# Tuning a minibinder against a Nocardia nuclear transport factor 2 family protein

The target is a nuclear transport factor 2 family protein from Nocardia.

Target sequence: MSEPERTRHLYADLQHFYAAQMRLLDDGFAEEWAATFEPDGSLVQSHRSSARKGRADIADGLRRTVERLRASGTVRRHWIGNITIENDSAAADVIHTRYYALIVESDGEQAPRVHLSADIRDQLVPDRHTWLVRERTITHDPVPTTTPGK

Starting binder: SDEDEAQVERLEILLFYARSMLRRSPEYRPLAEAAIRLIRENLDAARRGDTSGLREAVEIAQAVIEEYWDQHGL

Structure prediction before any mutation:
């Protein structure tokens, strides 16, 4: 299989992986979603001082979110796109991806709205016929500037 | 000092998130406003050379920001 063919097959498989993973997230299956990370995987979010580490901590984060969304009657959906494979050319076991996410929310009396926009970077490790996330880094837009006076 | 500079930068980032929290969720106004006041007070003190409150201000503001944004970022 040529390198372009391997890249196309990889991209298609990644699309399915992400579609399934985002469905777990949106449906609130916190343990199953966390299981798509490595057992000691990291979830880095730009507002936090430290990453969530390990499946239990990652699942707890989603479980708390699901509890809040159910209490408010809010439906949240993750729409992702513009996925690129960053470091695939070396045929390395670890795949680096970058993509955008739009989190769309709705509640029963309002039109759907964009809740957040994010720039996401993943490190993916092969596992059987799929992948596990080693590290996900989420940067929520707008990005705070650290440059004074700007 | 290097630690003081890092704490100032952290407070500026936390101020950004607190202001966004205020605009997005009116029900969190008292909490967001308290965080903003704490951050501004300590940034102003730091400009005058008083950095004694920076570490505690970061800890308190960080906890407020995480309480709100952890649930809104997933």
């Amino acid at each position: 299989m040529s390198e372009p063919e391997r890249t196309r097959h990889l991209y298609a498989d990644l699309q399915h992986f992400y579609a399934a993973q985002m469905r777990l997230l949106d449906d609130g299956f916190a343990e199953e979603w966390a299981a798509t990370f490595e057992p000691d995987g990291s979830l880095v979010q730009s507002h936090r001082s430290s990453a969530r580490k390990g499946r239990a901590d990652i699942a707890d984060g989603l479980r708390r979110t699901v509890e809040r969304l159910r209490a408010s009657g809010t439906v949240r959906r993750h729409w992702i796109g513009n996925i690129t494979i960053e470091n695939d050319s070396a045929a390395a076991d670890v795949i680096h991806t970058r993509y955008y996410a739009l989190i769309v929310e709705s509640d029963g009396e309002q039109a759907p709205r964009v809740h957040l926009s994010a720039d996401i970077r993943d490190q993916l490790v092969p596992d059987r016929h799929t992948w596990l996330v080693r590290e996900r880094t989420i940067t929520h837009d707008p990005v705070p500037t650290t440059t004074p006076g700007k | 000092s290097d630690e003081d500079e890092a704490q100032v930068e952290r407070l500026e980032i936390l101020l950004f998130y607190a202001r966004s929290m205020l605009r997005r969720s009116p029900e969190y106004r008292p909490l967001a406003e308290a965080a903003i006041r704490l951050i501004r007070e300590n940034l102003d003190a730091a400009r005058r050379g008083d950095t004694s409150g920076l570490r505690e201000a970061v800890e308190i503001a960080q906890a407020v920001i995480e309480e709100y944004w952890d649930q809104h970022g997933l």

Every structure here, and every gain, loss or tie, is computed rather than measured.

## The binder's first helix and its C-terminal end

Is predicted binding lower or higher with leucine in place of both Arg24 and Gln71, methionine in place of Gln62, and tyrosine in place of Leu74?

Result: Lower, so the starting binder remains the working design. The variant cannot be placed reliably on the target. Side-chain hydrogen bonds to the target's His115, His47 and Arg68 become impossible, but no single mutation can be blamed.

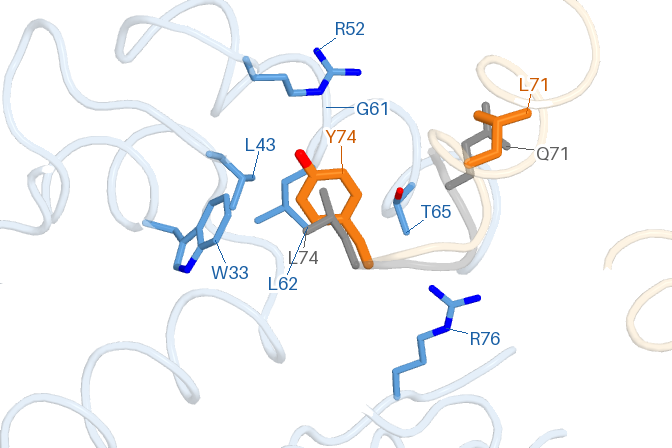
Tyrosine in place of Leu74 and leucine in place of Gln71 near the target's Gly61, Thr65 and Arg76, with old side chains gray, new ones orange and target residues blue. Only one of the repeated predictions is pictured each time, with dashes for its possible hydrogen bonds; some don't hold up in repeat predictions, and the text doesn't count them.

Should you prioritize glutamine in place of Tyr17?

Result: No; predicted binding falls, and no dependable binding arrangement emerges. This first-helix tyrosine hydrogen-bonds to the target's Ser46 and lies against His47 and Pro144. Glutamine can also hydrogen-bond, so the broad ring probably matters.

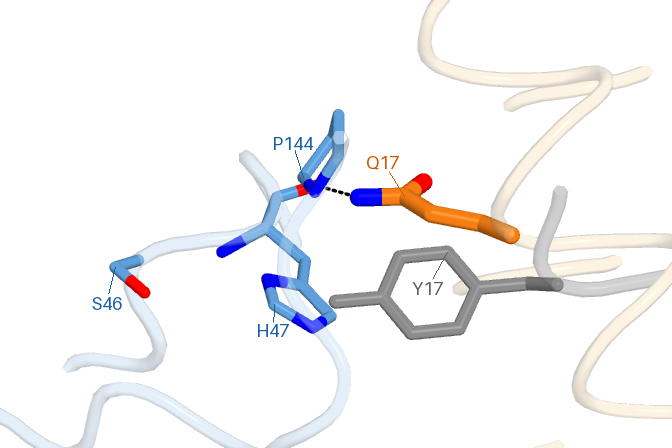
Glutamine in place of Tyr17, with the target's Ser46, His47 and Pro144.

True or false: with isoleucine in place of Phe16, the binder is predicted to bind less well.

Result: False; it is predicted to bind better and becomes the working design. Isoleucine keeps contact with the target's Pro142 but gives up Pro144, while the binder's Tyr17 gains a hydrogen bond to the backbone of target His140. A smaller side chain may let its neighbour settle closer.

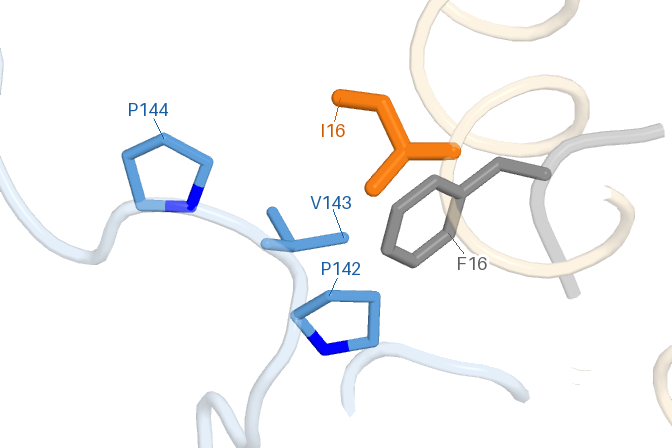
Isoleucine in place of Phe16, beside the target's Pro142, Val143 and Pro144.

Could you say whether leucine in place of Arg24, on its own, is favourable?

Result: Unfavourable in the prediction. Arginine hydrogen-bonds to both the side chain and backbone of the target's His115, whereas leucine only grazes His115 and Leu116. This spot seems to reward a long polar side chain.

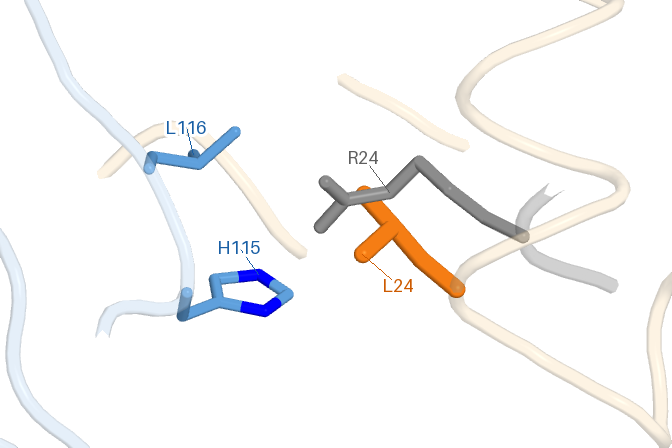
Leucine in place of Arg24, near the target's His115 and Leu116.

## The third helix and its neighbours

Is predicted binding lower or higher with phenylalanine in place of Gln71?

Result: Much higher, and this variant becomes the working design. Glutamine leans only on the target's Arg68, while the ring spans Thr65, Arg68 and Leu69 along a target helix, and the backbone at 71 hydrogen-bonds to target Arg76. Covering this partly nonpolar surface plausibly drives the gain. The binder's Tyr28 also picks up a hydrogen bond to Arg68.

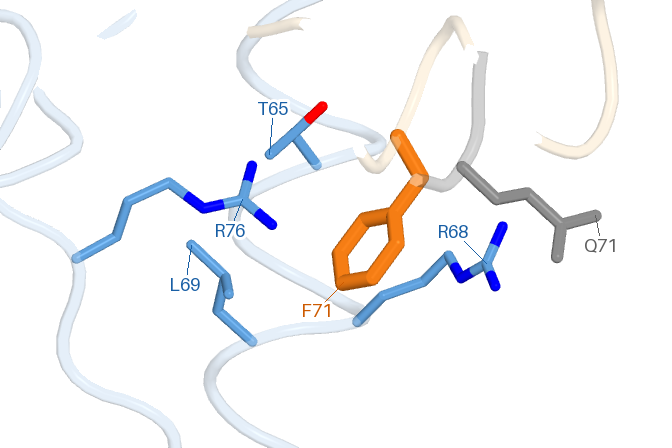
Phenylalanine in place of Gln71, with the target's Thr65, Arg68, Leu69 and Arg76.

Should you prioritize a variant with histidine in place of Arg10, tryptophan in place of Tyr28, isoleucine in place of Asp70, and methionine in place of Phe71?

Result: No; predicted binding falls sharply, and the binder's position becomes uncertain. Isoleucine cannot reproduce Asp70's salt bridges to the target's Arg48 and Arg52, and methionine lacks Phe71's ring. Either could be costly, as could the other two mutations.

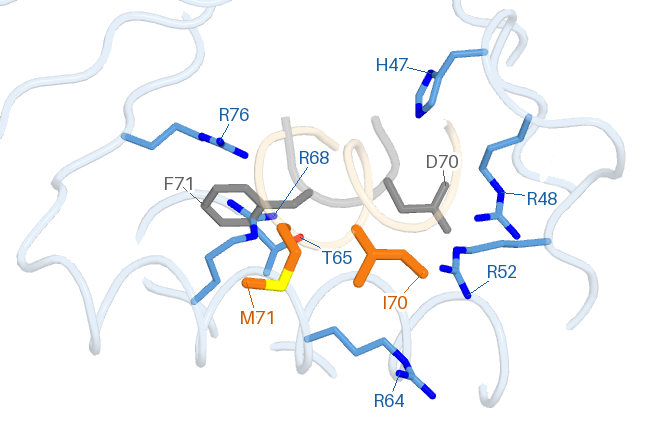
Isoleucine in place of Asp70 and methionine in place of Phe71, near the target's Arg48, Arg52 and Arg68.

True or false: asparagine in place of Glu66 weakens predicted binding.

Result: True, by a wide margin. Asparagine forfeits a salt bridge to the target's Arg48, though it hydrogen-bonds to both Arg48 and Ser49. The binder's Tyr17 also loses its hold on target Ser46. These changes do not clearly account for so large a drop.

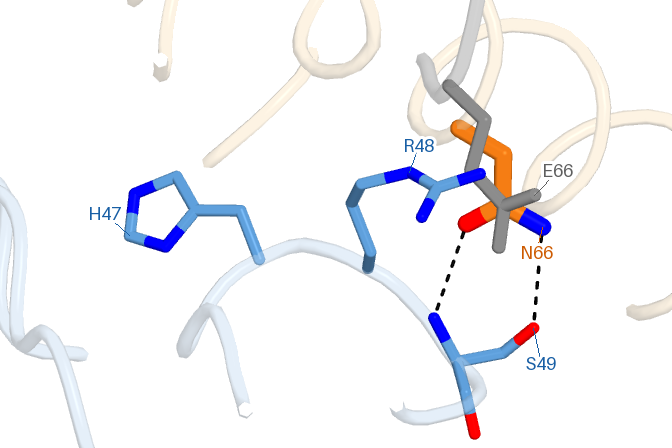
Asparagine in place of Glu66, beside the target's His47, Arg48 and Ser49.

Would it be favourable to put phenylalanine in place of Tyr17, arginine in place of Ser20, lysine in place of Gln62, and alanine in place of Leu74?

Result: No, strongly unfavourable in the prediction, with no trustworthy model of the complex. Phenylalanine lacks the hydroxyl for bonding to the target's Ser46, arginine may crowd Pro142, and alanine offers little to Trp33 and Leu62. Their separate effects are unknown.

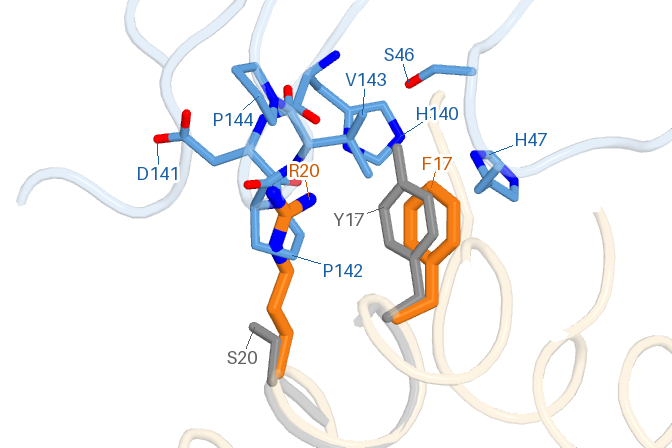
Phenylalanine in place of Tyr17 and arginine in place of Ser20, overlaid on the working design's pose near the target's Ser46, His140 and Pro142.

Does predicted binding go down or up with glutamine in place of His72?

Result: Down. Glutamine keeps the same kinds of contact with the target's His115, so those do not explain the loss. Nearby, the backbone of the binder's Leu74 switches its hydrogen bond from target His78 to Arg76, suggesting that the tail sits differently.

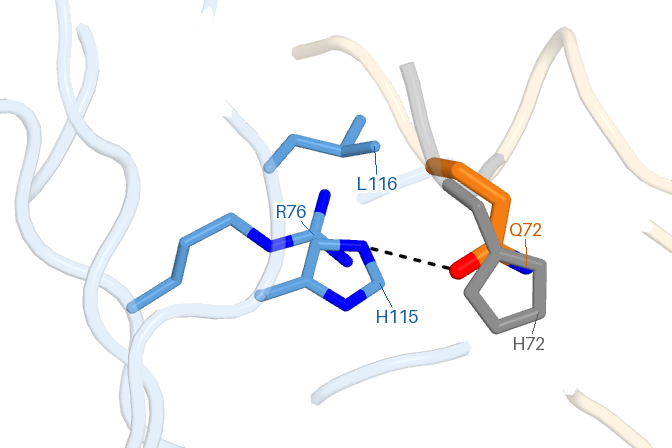
Glutamine in place of His72, with the target's Arg76, His115 and Leu116.

Is leucine in place of Phe71 worth prioritizing?

Result: No; predicted binding drops steeply. Leucine touches the target's Arg68 but misses Thr65 and Leu69, and the backbone bond to Arg76 disappears. Being hydrophobic is apparently not enough here without the ring's reach and flat face.

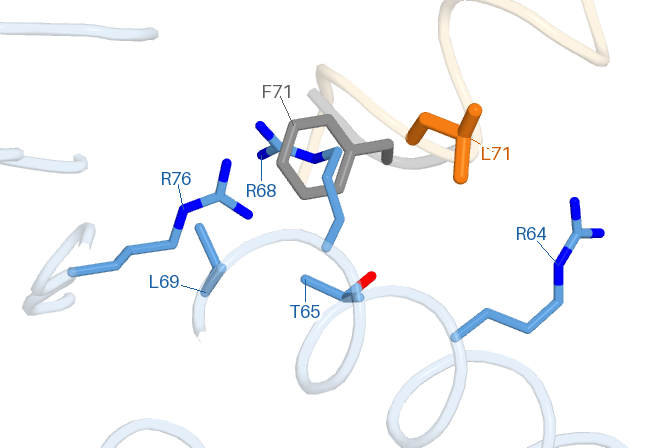
Leucine in place of Phe71, near the target's Thr65, Arg68 and Leu69.

True or false: predicted binding suffers with tyrosine in place of both Arg10 and Phe71, glutamine in place of Ser20, and arginine in place of Tyr28.

Result: True, severely, and the binder finds no convincing position. Arg10 had been hydrogen-bonding to the target backbone at His47 and Arg48, and the new arginine at 28 could repel target Arg68. With so much changed, tyrosine at 71 cannot be judged separately.

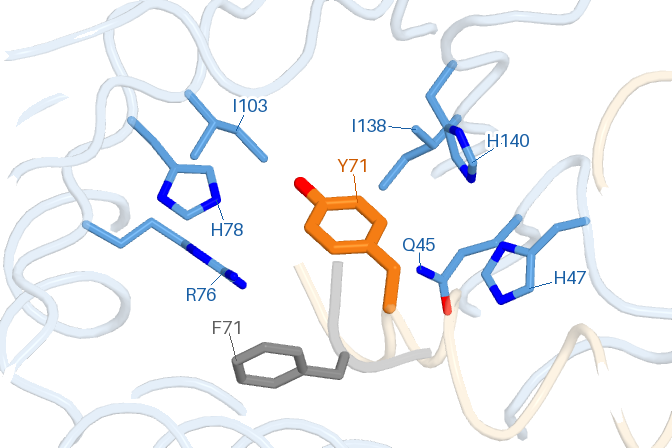
Tyrosine in place of Phe71, overlaid on the working design's pose near the target's Gln45, His78 and His140.

Could you say whether proline in place of Phe71 is favourable?

Result: Highly unfavourable in the prediction, leaving the binding arrangement unresolved. Proline removes the ring that covers the target's Thr65, Arg68 and Leu69. Lacking a backbone amide hydrogen, it probably also distorts the end of the binder's third helix.

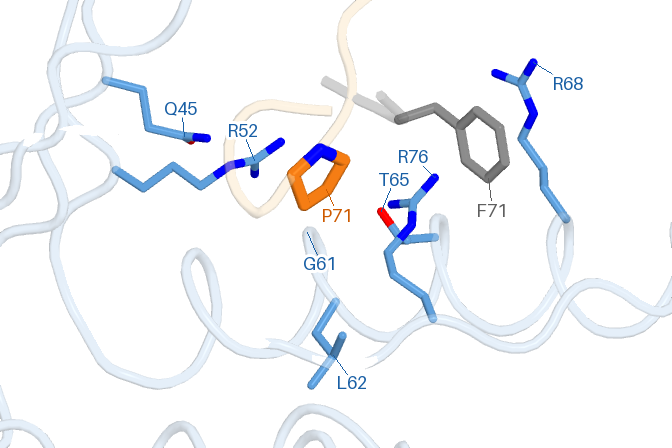
Proline in place of Phe71, overlaid on the working design's pose near the target's Thr65, Arg68 and Arg76.

Is predicted binding lower or higher with tryptophan in place of Ile16, glutamate in place of Asp44, serine in place of Glu66, and leucine in place of Phe71?

Result: Far lower. Tryptophan spreads across the target from Asp141 to Pro144, but serine loses steady contact, and position 44 has none before or after. Leucine again misses target Thr65 and Leu69; since it is damaging alone, it likely contributes here.

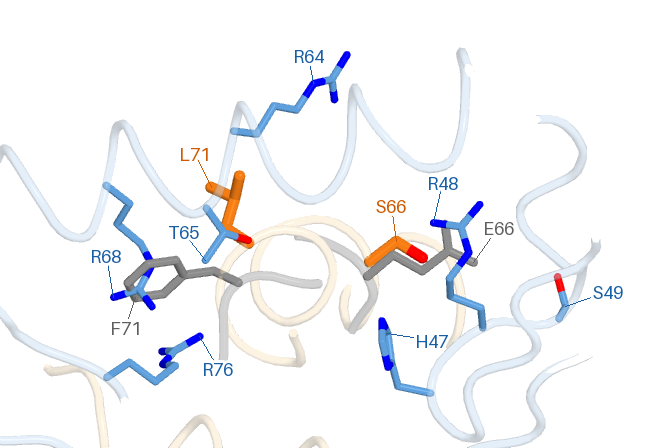
Leucine in place of Phe71 and serine in place of Glu66, near the target's Arg48, Arg64 and Arg68.

## The second helix and the loop-facing positions

Should you prioritize glutamate in place of Arg40?

Result: No particular reason; predicted binding is about the same, and Arg40 stays. Neither side chain at this second-helix position makes lasting contact with the target, which likely explains why reversing the charge matters so little.

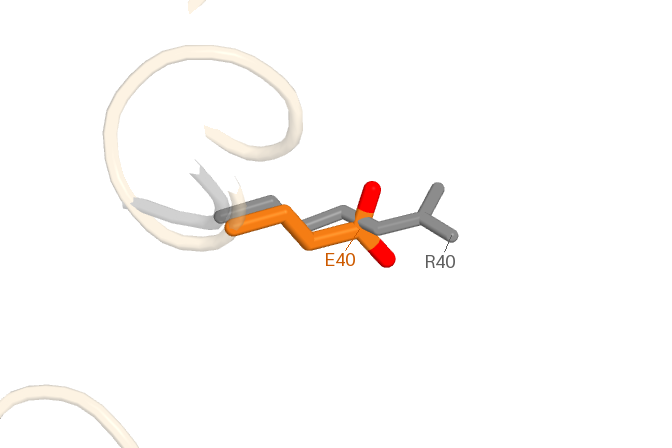
Glutamate in place of Arg40, with no target residue close enough to show.

True or false: with asparagine in place of Trp69, the binder is expected to bind less well.

Result: True, far less well, and the modelled complex becomes unreliable. Tryptophan touches the target's His47, Leu116, His140 and Pro142, linking several stretches of chain. A small polar side chain presumably cannot fill that space.

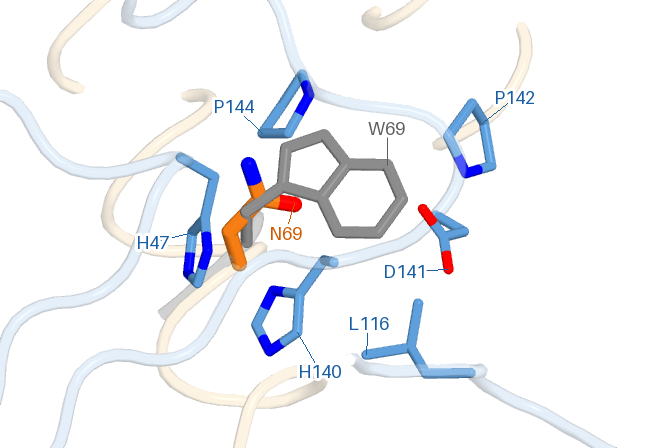
Asparagine in place of Trp69, among the target's His47, Leu116, His140 and Pro142.

Would you call valine in place of Glu66 favourable?

Result: Neutral in the prediction, so Glu66 stays. Valine rests against the target's Arg48 without the salt bridge or the hydrogen bond to Ser49. The salt bridge therefore looks dispensable, and its loss alone is unlikely to explain the earlier asparagine result.

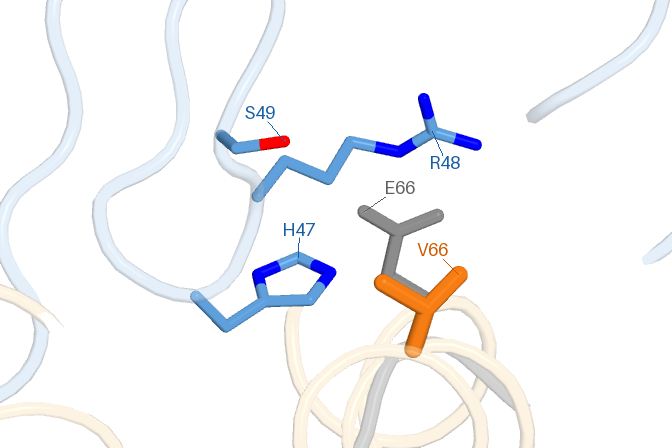
Valine in place of Glu66, beside the target's His47, Arg48 and Ser49.

## The third helix and the tail

Is predicted binding lower or higher with glutamate in place of Tyr28, histidine in place of Gln62, tyrosine in place of Trp69, and isoleucine in place of Leu74?

Result: Much lower, and the binder shifts on the target. Position 28 loses its hydrogen bond to the target's Arg68, position 62 loses its bond to His47, and tyrosine misses Pro142. Isoleucine merely brushes target Trp33 and His78. The blame cannot be apportioned.

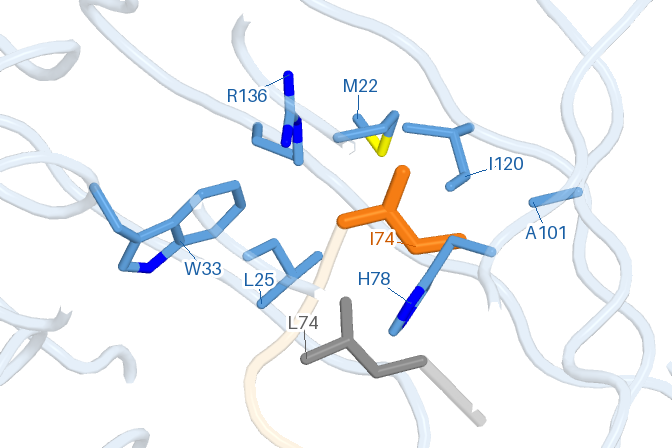
Isoleucine in place of Leu74, with the earlier binder overlaid on the new pose near the target's Leu25, Trp33 and His78.

Should you prioritize valine in place of Ile16, asparagine in place of Glu66, alanine in place of Gly73, and glutamine in place of Leu74?

Result: Yes; predicted binding rises, and all four mutations are carried forward. Valine keeps the target's Pro142, and alanine, which suits a helix better than glycine, meets His140. Glutamine lies against target Leu62 and Thr65, preserving the backbone bond to His78. Asparagine, very harmful alone, now hardly contacts the target, so its effect seems to depend on context. No single mutation can claim the gain.

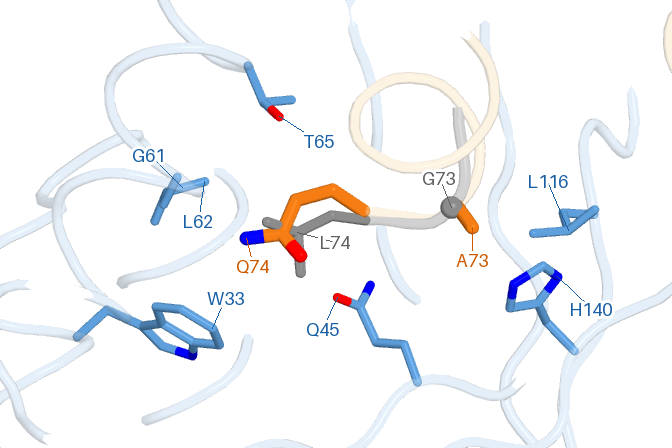
Glutamine in place of Leu74 and alanine in place of Gly73, near the target's Leu62, Thr65 and His140.

## What the target wants

This last variant is the best overall, with far stronger predicted binding than the start and a confidently modelled interface.

Final binder: SDEDEAQVERLEILLVYARSMLRRSPEYRPLAEAAIRLIRENLDAARRGDTSGLREAVEIAQAVINEYWDFHAQ

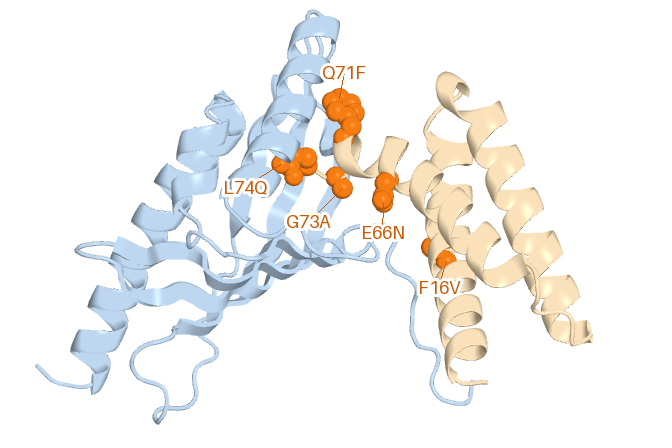
The final complex, with the target pale blue, the binder pale orange and side chains that differ from the start as orange spheres.

The predictions favour three aromatic anchors on the binder. Phe71 covers the target's Thr65, Arg68 and Leu69; Trp69 sits among His47, Leu116, His140 and Pro142; and Tyr17 combines ring contacts with hydrogen bonds to Ser46 and His140.

Around these, they favour keeping the binder's Arg24 and His72 as partners for target His115, and a compact branched side chain at 16 against target Pro142. The binder's Asp70 pairs with target Arg48 and Arg52, though it is never tested alone. Alanine at 73 and glutamine at 74 have support only as part of a combination.

The predictions argue against small polar replacements for the rings at 17 and 69, leucine or proline at 71, leucine at 24 and glutamine at 72. Position 40 tolerates a charge reversal, while position 66 needs no salt bridge but is best judged together with the mutations around it.